The target is a bacterial DUF1858 domain-containing protein: MTREGLIKPEMMVGDVLKEYPAVRGKVKELFGAECLQCRSNRLETILYTSWHKGLDPAQVCRELNAVLKAK

The starting antibody Fv, numbered sequentially along each chain, is: VH: QVQLVQSGAEVKKPGSSVKVSCKASGGSFSNYPINWVRQAPGQGLEWMGGINPRLGIPNYAQKFQGRVTITADKSTSTAYMELSSLRSEDTAVYYCAREDTDDDYGRGAMDVWGQGTTVTVSS VL: QSVLTQPPSASGTPGQRVTISCSGSSSDIGLKDINWYQQLPGTAPKLLIYDNNKRPSGVPDRFSGSKSGTSASLAISGLQSEDEADYYCAAIGLVDNLIVFGGGIKLTVL

Predicted complex (target, then binder):
């Protein structure tokens, strides 16, 4: 059974953290601890945040979704 | 001290294309988004798009999607903006500007600006 | 789409305190950090304030920023003739996460 990645680039970081709290550690690793604290960053998409940090949004989503699969 | 130096003024005919360069010196280039902002005569600032040179992935304003191409060359520390199918309303000063990403703050804040490139579109 | 609204002009006299406003929807201003740019005549814009109220190195402390509700403000105390410029607020748009500028405000020093 193929599970499509639940976390997509157009999702806001804050919504992802609320819906999928298990990815909090990976979000901190990829985007930095201050991303977890800044309110304006939580209303930015994974796409924009990745782009701003020089990260590949598709790879970021793969890594976040991998955390969900590793239950 | 980081500086952005842009290519010189251009006069273009309607229907042609223009490619403006933006060379960074005195600092890092590869991890800093370069944004393109234009200003028509007597008008305000308008964001066109940007690129983070690390991956070479551009992000475009919807208004310019399909007409603008933004690229970066890490080996020369130069970003480029090309605007095609020029019209008279594309007459403007075109700026490049760098976002600072060394700290996790100032989202969208452009701390270093090029001097601007005047593009005049007339028949 | 996100819209940041500024009055088209403002004026003051040397030595006065002037406040320049920027307003938007609650989802834009209330939730987003605001940056301010000064554009002197014939020059490129310059970052004046970031993250609502922080000054970059080299910006005098007579420039200050604040945000309350859906309104952001740039205050200039001890107004000087060289403060005559256009001032723009800016933010990352909420819906599209693109950079959005206000329409700009021309400050005249009388």
């Amino acid at each position: 059974m193929t599970r499509e990645g639940l976390i997509k680039p157009e999702m806001m970081v804050g919504d992802v953290l609320k819906e999928y709290p298990a990815v909090r550690g990976k979000v901190k690793e990829l985007f930095g601890a201050e991303c977890l604290q800044c309110r304006s960053n939580r209303l930015e998409t994974i796409l924009y945040t990745s782009w701003h940090k020089g990260l590949d949004p598709a790879q970021v989503c793969r890594e976040l979704n991998a955390v969900l699969k590793a239950k | 001290q980081v500086q952005l130096v842009q290519s010189g003024a251009e006069v273009k005919k309607p229907g042609s294309s223009v490619k403006v360069s933006c060379k960074a010196s005195g600092g890092s280039f590869s991890n800093y988004p370069i944004n393109w902002v234009r200003q028509a005569p007597g008008q305000g600032l308008e964001w066109m798009g940007g690129i983070n040179p690390r991956l070479g992935i551009p992000n475009y304003a919807q208004k310019f999607q399909g007409r603008v191409t933004i690229t970066a060359d890490k080996s020369t520390s130069t970003a480029y903006m090309e605007l095609s199918s020029l019209r008279s309303e594309d007459t403007a000063v075109y700026y490049c500007a760098r976002e600072d990403t060394d700290d996790d703050y100032g989202r969208g804040a452009m701390d270093v600006w090029g001097q601007g490139t005047t593009v005049t579109v007339s028949s | 789409q996100s819209v940041l609204t500024q009055p088209p002009s403002a004026s003051g006299t040397p030595g006065q305190r002037v406040t320049i406003s920027c307003s938007g929807s609650s989802s834009d201003i209330g939730l987003k950090d605001i940056n301010w740019y000064q554009q002197l005549p014939g020059t490129a814009p310059k970052l004046l304030i970031y993250d609502n109220n922080k000054r970059p190195s080299g910006v005098p402390d007579r420039f200050s920023g604040s945000k309350s509700g859906t309104s952001a403000s740039l205050a200039i105390s001890g107004l000087q003739s060289e403060d005559e410029a256009d001032y723009y607020c800016a933010a990352i748009g909420l819906v599209d996460n693109l950079i959005v500028f206000g329409g700009g405000i021309k400050l005249t020093v009388l």

All structures and binding outcomes here are computed predictions, not measurements.

Following heavy-chain G50→L and light-chain K32→Y, the complex shows impaired predicted binding. One substitution adds bulk, and the other trades a positive charge for an aromatic ring. Neither the start nor this mutant can be placed reliably on the target, so contacts cannot explain the result.

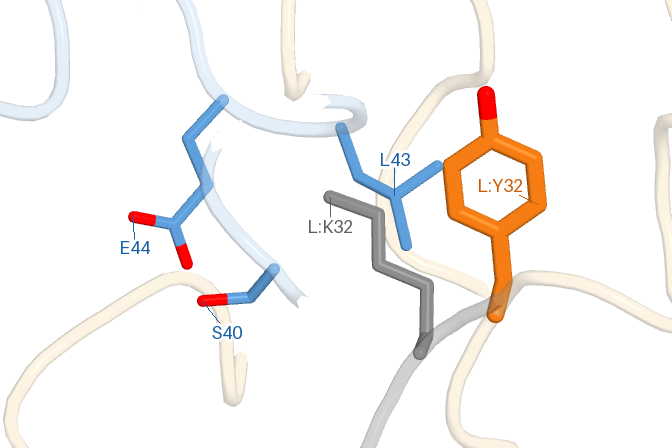
Light-chain K32→Y is shown near target S40, L43 and E44, with the old side chain gray, the new one orange and target residues blue. The close-ups each come from a single predicted structure, whose polar contacts are dashed; only those that persist from model to model count as bonds in the text.

Heavy-chain I51→M/L55→V weakens predicted binding. Both CDR-H2 side chains change shape but stay hydrophobic, and the binding geometry remains uncertain.

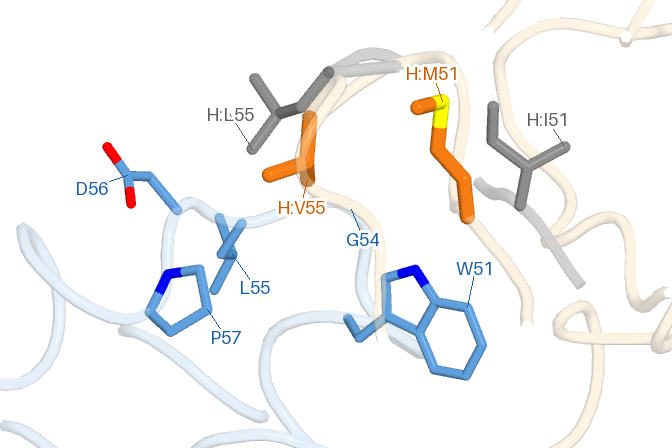
Heavy-chain I51→M/L55→V is shown with target W51, G54, L55 and D56.

Provided heavy-chain N52→F and light-chain K32→N are present, the binder's hold is expected to loosen. They remove a hydrogen-bonding amide from one chain and a charge from the other, but no dependable structure shows which matters.

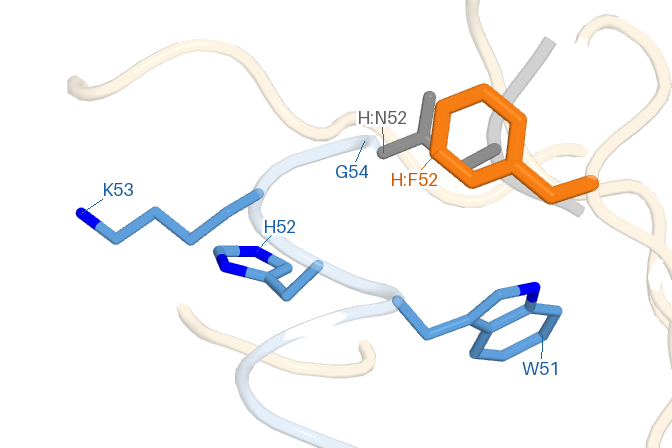
Heavy-chain N52→F appears beside target W51, H52, K53 and G54.

Following heavy-chain T101→V and light-chain L94→G, modelled binding is about the same. Heavy-chain V101 rests against target H52, while light-chain G94 makes no consistent contact. Neither substitution is kept.

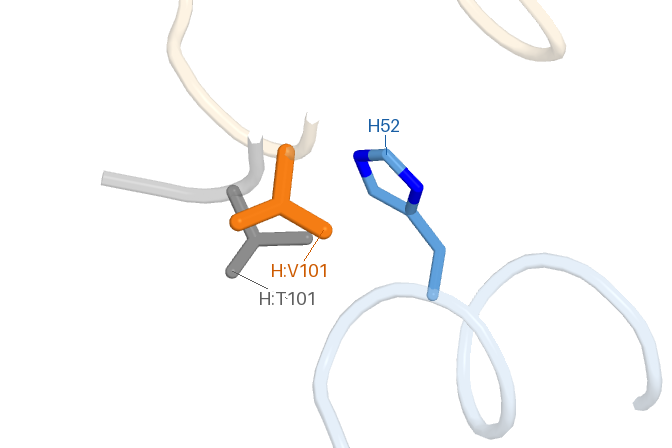
Heavy-chain T101→V is drawn with target H52.

Heavy-chain I51→M/L55→D weakens computed binding, with no settled geometry to explain why. Both mutants carrying M51 fare worse, but each also alters heavy-chain L55, so the methionine cannot be singled out.

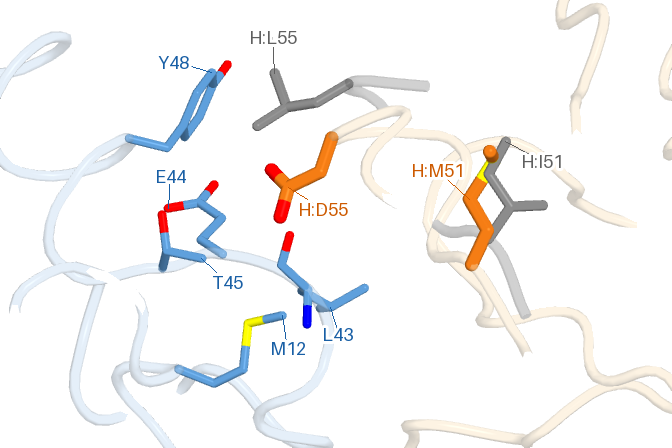
Heavy-chain I51→M/L55→D is shown with target M12, L43, E44 and Y48, the old binder overlaid on the new pose.

With heavy-chain R54→H/D104→R/R107→Q present, the predicted hold stays roughly level. Rearranging these loop charges leaves the binder's placement unresolved, and the start remains the best design so far.

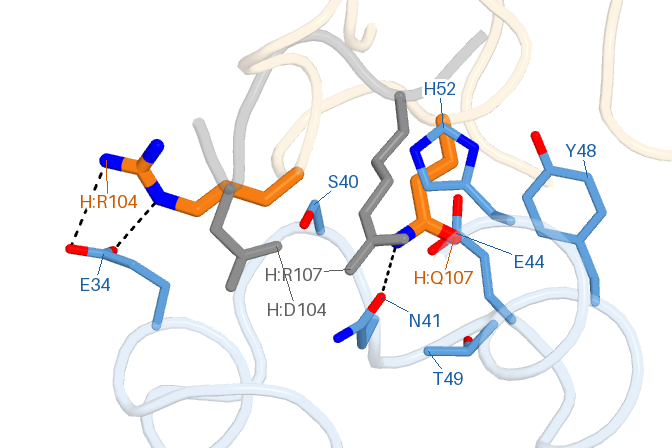
Heavy-chain D104→R/R107→Q appears with target E34, N41, E44 and H52.

Following heavy-chain R54→Y/E99→D, the complex shows poorer predicted binding. A positive charge is lost and an acidic side chain shortened, again without trustworthy contacts to interpret.

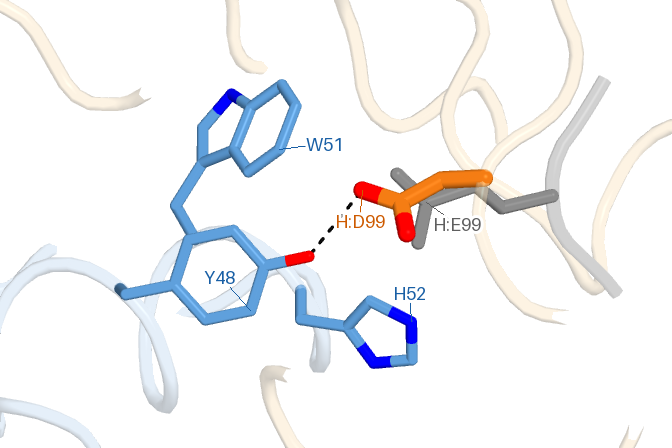
Heavy-chain E99→D is shown near target Y48, W51 and H52.

Heavy-chain N59→I/R107→H with light-chain I92→V improves predicted binding, and the complex now has a defined arrangement. Heavy-chain I59 lies against target L47 and W51, and light-chain V92 against target Y48. Heavy-chain H107 hydrogen-bonds to target N41 and E44 and touches H52. Plausibly, the aliphatic side chains suit a hydrophobic helix face while histidine suits its polar edge, though their contributions are not separated. This mutant becomes the best design so far.

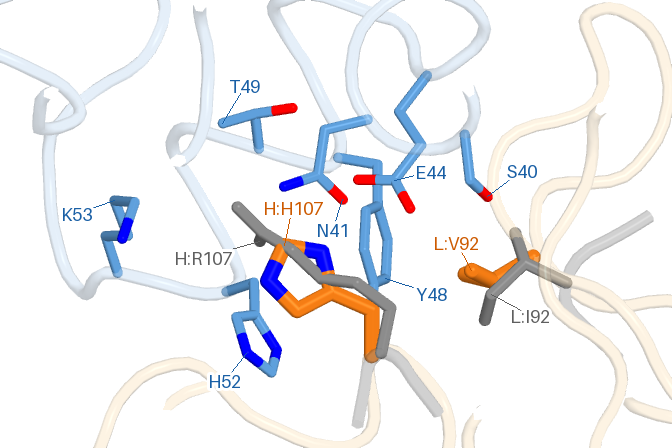
Heavy-chain R107→H and light-chain I92→V are drawn with target N41, E44, Y48 and H52.

Provided heavy-chain N52→V/R54→Y is added, the hold is expected to loosen sharply. Beforehand, heavy-chain N52 hydrogen-bonds to the backbone of target W51, and both replaced residues touch target G54. Afterward, the binder has no reliable placement. Valine's side chain cannot make that hydrogen bond, which may explain part of the loss.

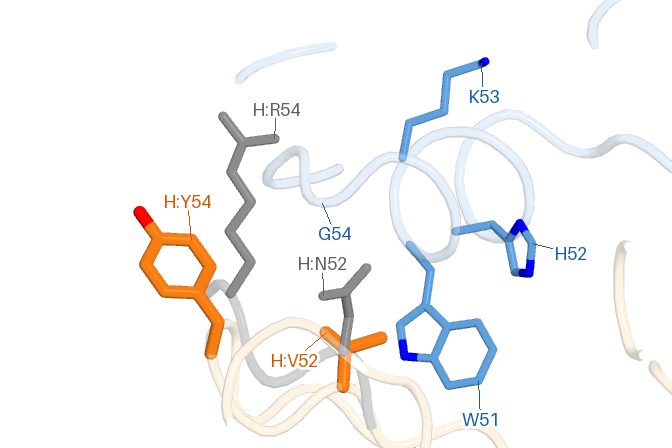
Heavy-chain N52→V/R54→Y appears beside target W51, H52, K53 and G54.

Following heavy-chain L55→G and light-chain N97→S, the complex shows improved predicted binding. The leucine lies against target G54, L55 and D56, whereas glycine only grazes G54. Light-chain residue 97 has no lasting contact in either form. Elsewhere, light-chain K32 gains a salt bridge to target E44, and light-chain V95 and L98 reach target E10 and W51, respectively. Some heavy-chain contacts disappear, including the salt bridge from D104 to target K53. Removing bulk may let the binder settle toward its light chain. Both substitutions are carried forward.

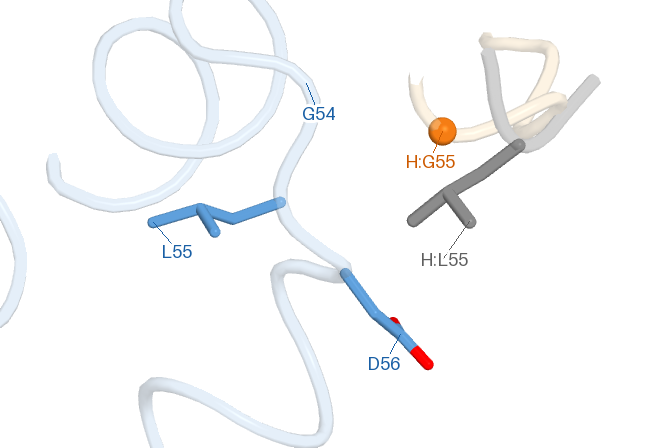
Heavy-chain L55→G is shown with target G54, L55 and D56.

Heavy-chain N52→K with light-chain V95→Y greatly weakens modelled binding. In the best design so far, heavy-chain N52 hydrogen-bonds to the backbone of target W51 and H52, and light-chain V95 sits against target E10 and L47. Either larger replacement may crowd its site, but the mutant's geometry is too uncertain to tell.

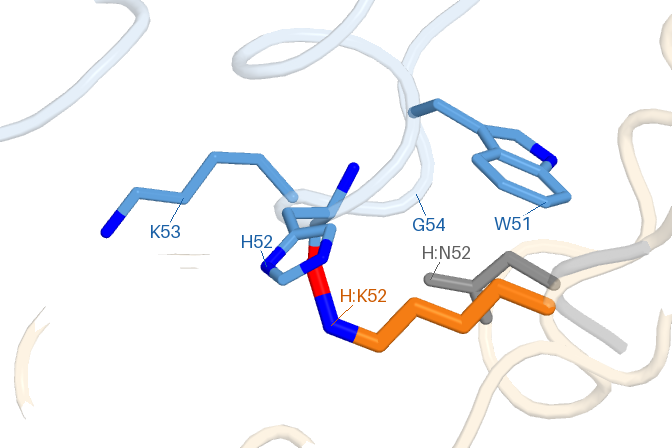
Heavy-chain N52→K is drawn near target W51, H52, K53 and G54.

With heavy-chain D100→E and light-chain K32→E present, the predicted hold loosens greatly, and no clear binding arrangement survives. Heavy-chain D100 only brushes target H52, but light-chain K32 contacts target L43 and pairs with E44. Reversing its charge would bring two acids together, a likely penalty.

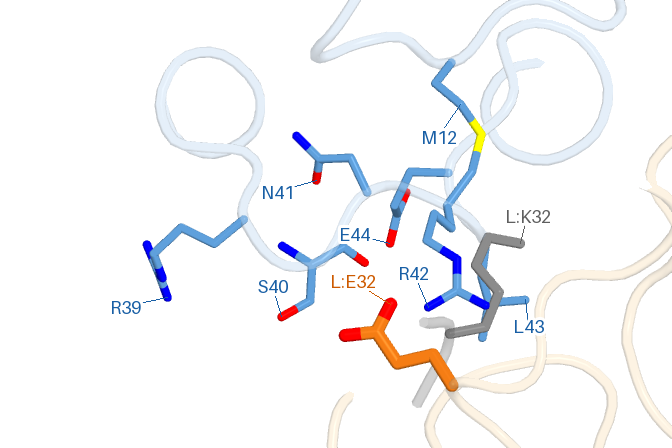
Light-chain K32→E appears with target R39, S40, L43 and E44.

Following light-chain L31→V/K32→G/L94→I, computed binding is impaired. Light-chain V31 and I94 fit more closely against target L43 and T45, respectively, but glycine forfeits the salt bridge to target E44. Heavy-chain H107 also loses its hydrogen bond to target N41. The added packing apparently cannot repay these polar losses.

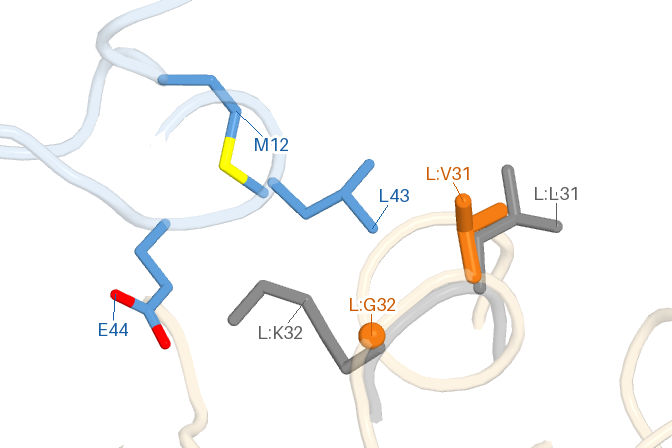
Light-chain L31→V/K32→G is shown beside target M12, L43 and E44.

Heavy-chain P33→W with light-chain K32→M severely weakens predicted binding and leaves the binder's position unclear. Methionine is about as long as lysine but cannot form the salt bridge to target E44. Tryptophan may also be too large where proline meets target W51 and H52.

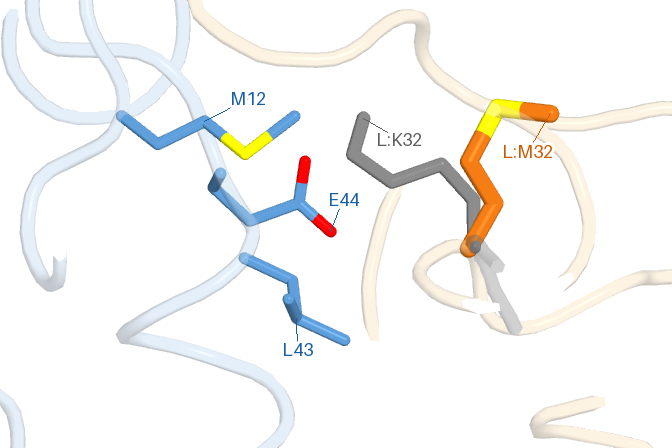
Light-chain K32→M is drawn with target M12, L43 and E44, the mutant overlaid on the earlier design's pose.

Provided heavy-chain P33→I and light-chain D28→R are present, the hold is expected to tighten. Isoleucine keeps proline's contacts with target W51 and H52, while arginine lies against target M12, which the shorter aspartate scarcely reaches. Heavy-chain I57 gains contact with target W51 and D56, although heavy-chain N52 no longer touches target G54. Fuller packing may explain the gain, and the pair joins the best design so far.

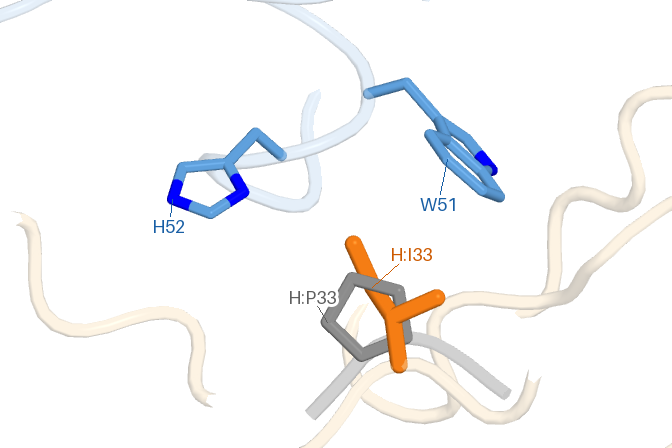
Heavy-chain P33→I appears beside target W51 and H52.

Following heavy-chain R54→D and light-chain K32→H/D33→T, the complex shows weaker predicted binding. Heavy-chain R54 and light-chain D33 make only glancing contacts, which dwindle further on substitution. Light-chain H32 touches target L43 but lacks lysine's hydrogen bond to that residue's backbone and its salt bridge to target E44, probably the larger cost.

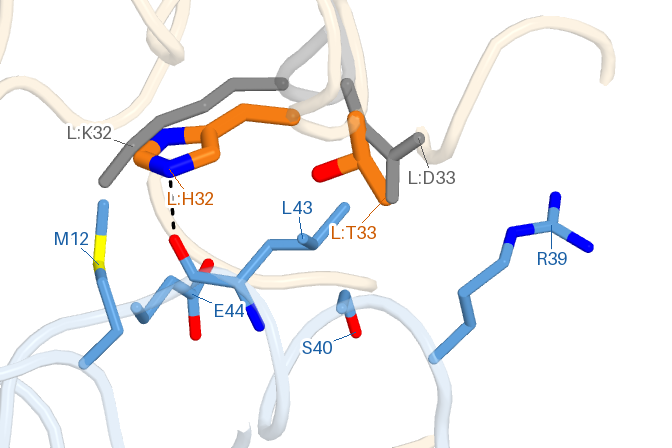
Light-chain K32→H/D33→T is shown with target R39, S40, L43 and E44.

The best design overall combines heavy-chain P33→I/L55→G/N59→I/R107→H with light-chain D28→R/I92→V/N97→S. It is predicted to bind far better than the start, through a confidently modelled interface.

Its sequence is: VH: QVQLVQSGAEVKKPGSSVKVSCKASGGSFSNYIINWVRQAPGQGLEWMGGINPRGGIPIYAQKFQGRVTITADKSTSTAYMELSSLRSEDTAVYYCAREDTDDDYGHGAMDVWGQGTTVTVSS VL: QSVLTQPPSASGTPGQRVTISCSGSSSRIGLKDINWYQQLPGTAPKLLIYDNNKRPSGVPDRFSGSKSGTSASLAISGLQSEDEADYYCAAVGLVDSLIVFGGGIKLTVL

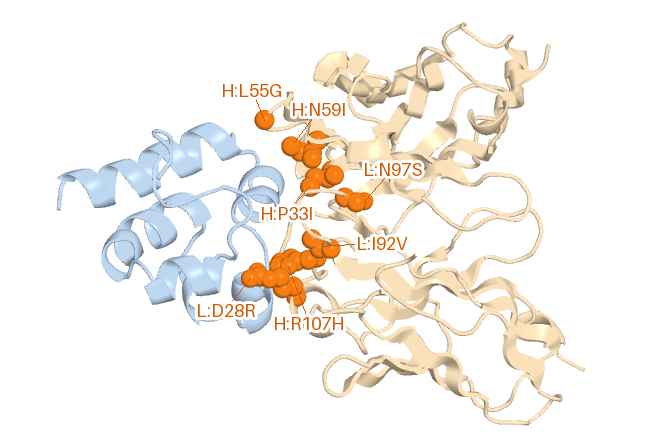
The whole final complex is shown with the target pale blue, the binder pale orange and side chains that differ from the start as orange spheres.

Against this target, the predictions favor aliphatic side chains over the helix face bearing L47, Y48, W51 and H52. Heavy-chain I33, I57 and I59 and light-chain V92, V95 and L98 supply that cover. They also favor glycine at heavy-chain 55 and a long side chain at light-chain 28 to reach target M12, though neither is tested alone.

Around that face, the predictions favor well-placed polar partners: heavy-chain N52 for the backbone of target W51 and H52, heavy-chain H107 for target N41 and E44, and heavy-chain E99 and the G108 backbone for target Y48. Opposite charges pair light-chain K32 with target E44 and heavy-chain D103 with target K53. The clearest changes to avoid are replacing the small amide of heavy-chain N52 or the long, positive side chain of light-chain K32. Every mutant that does either is predicted to bind worse, although each carries other substitutions too.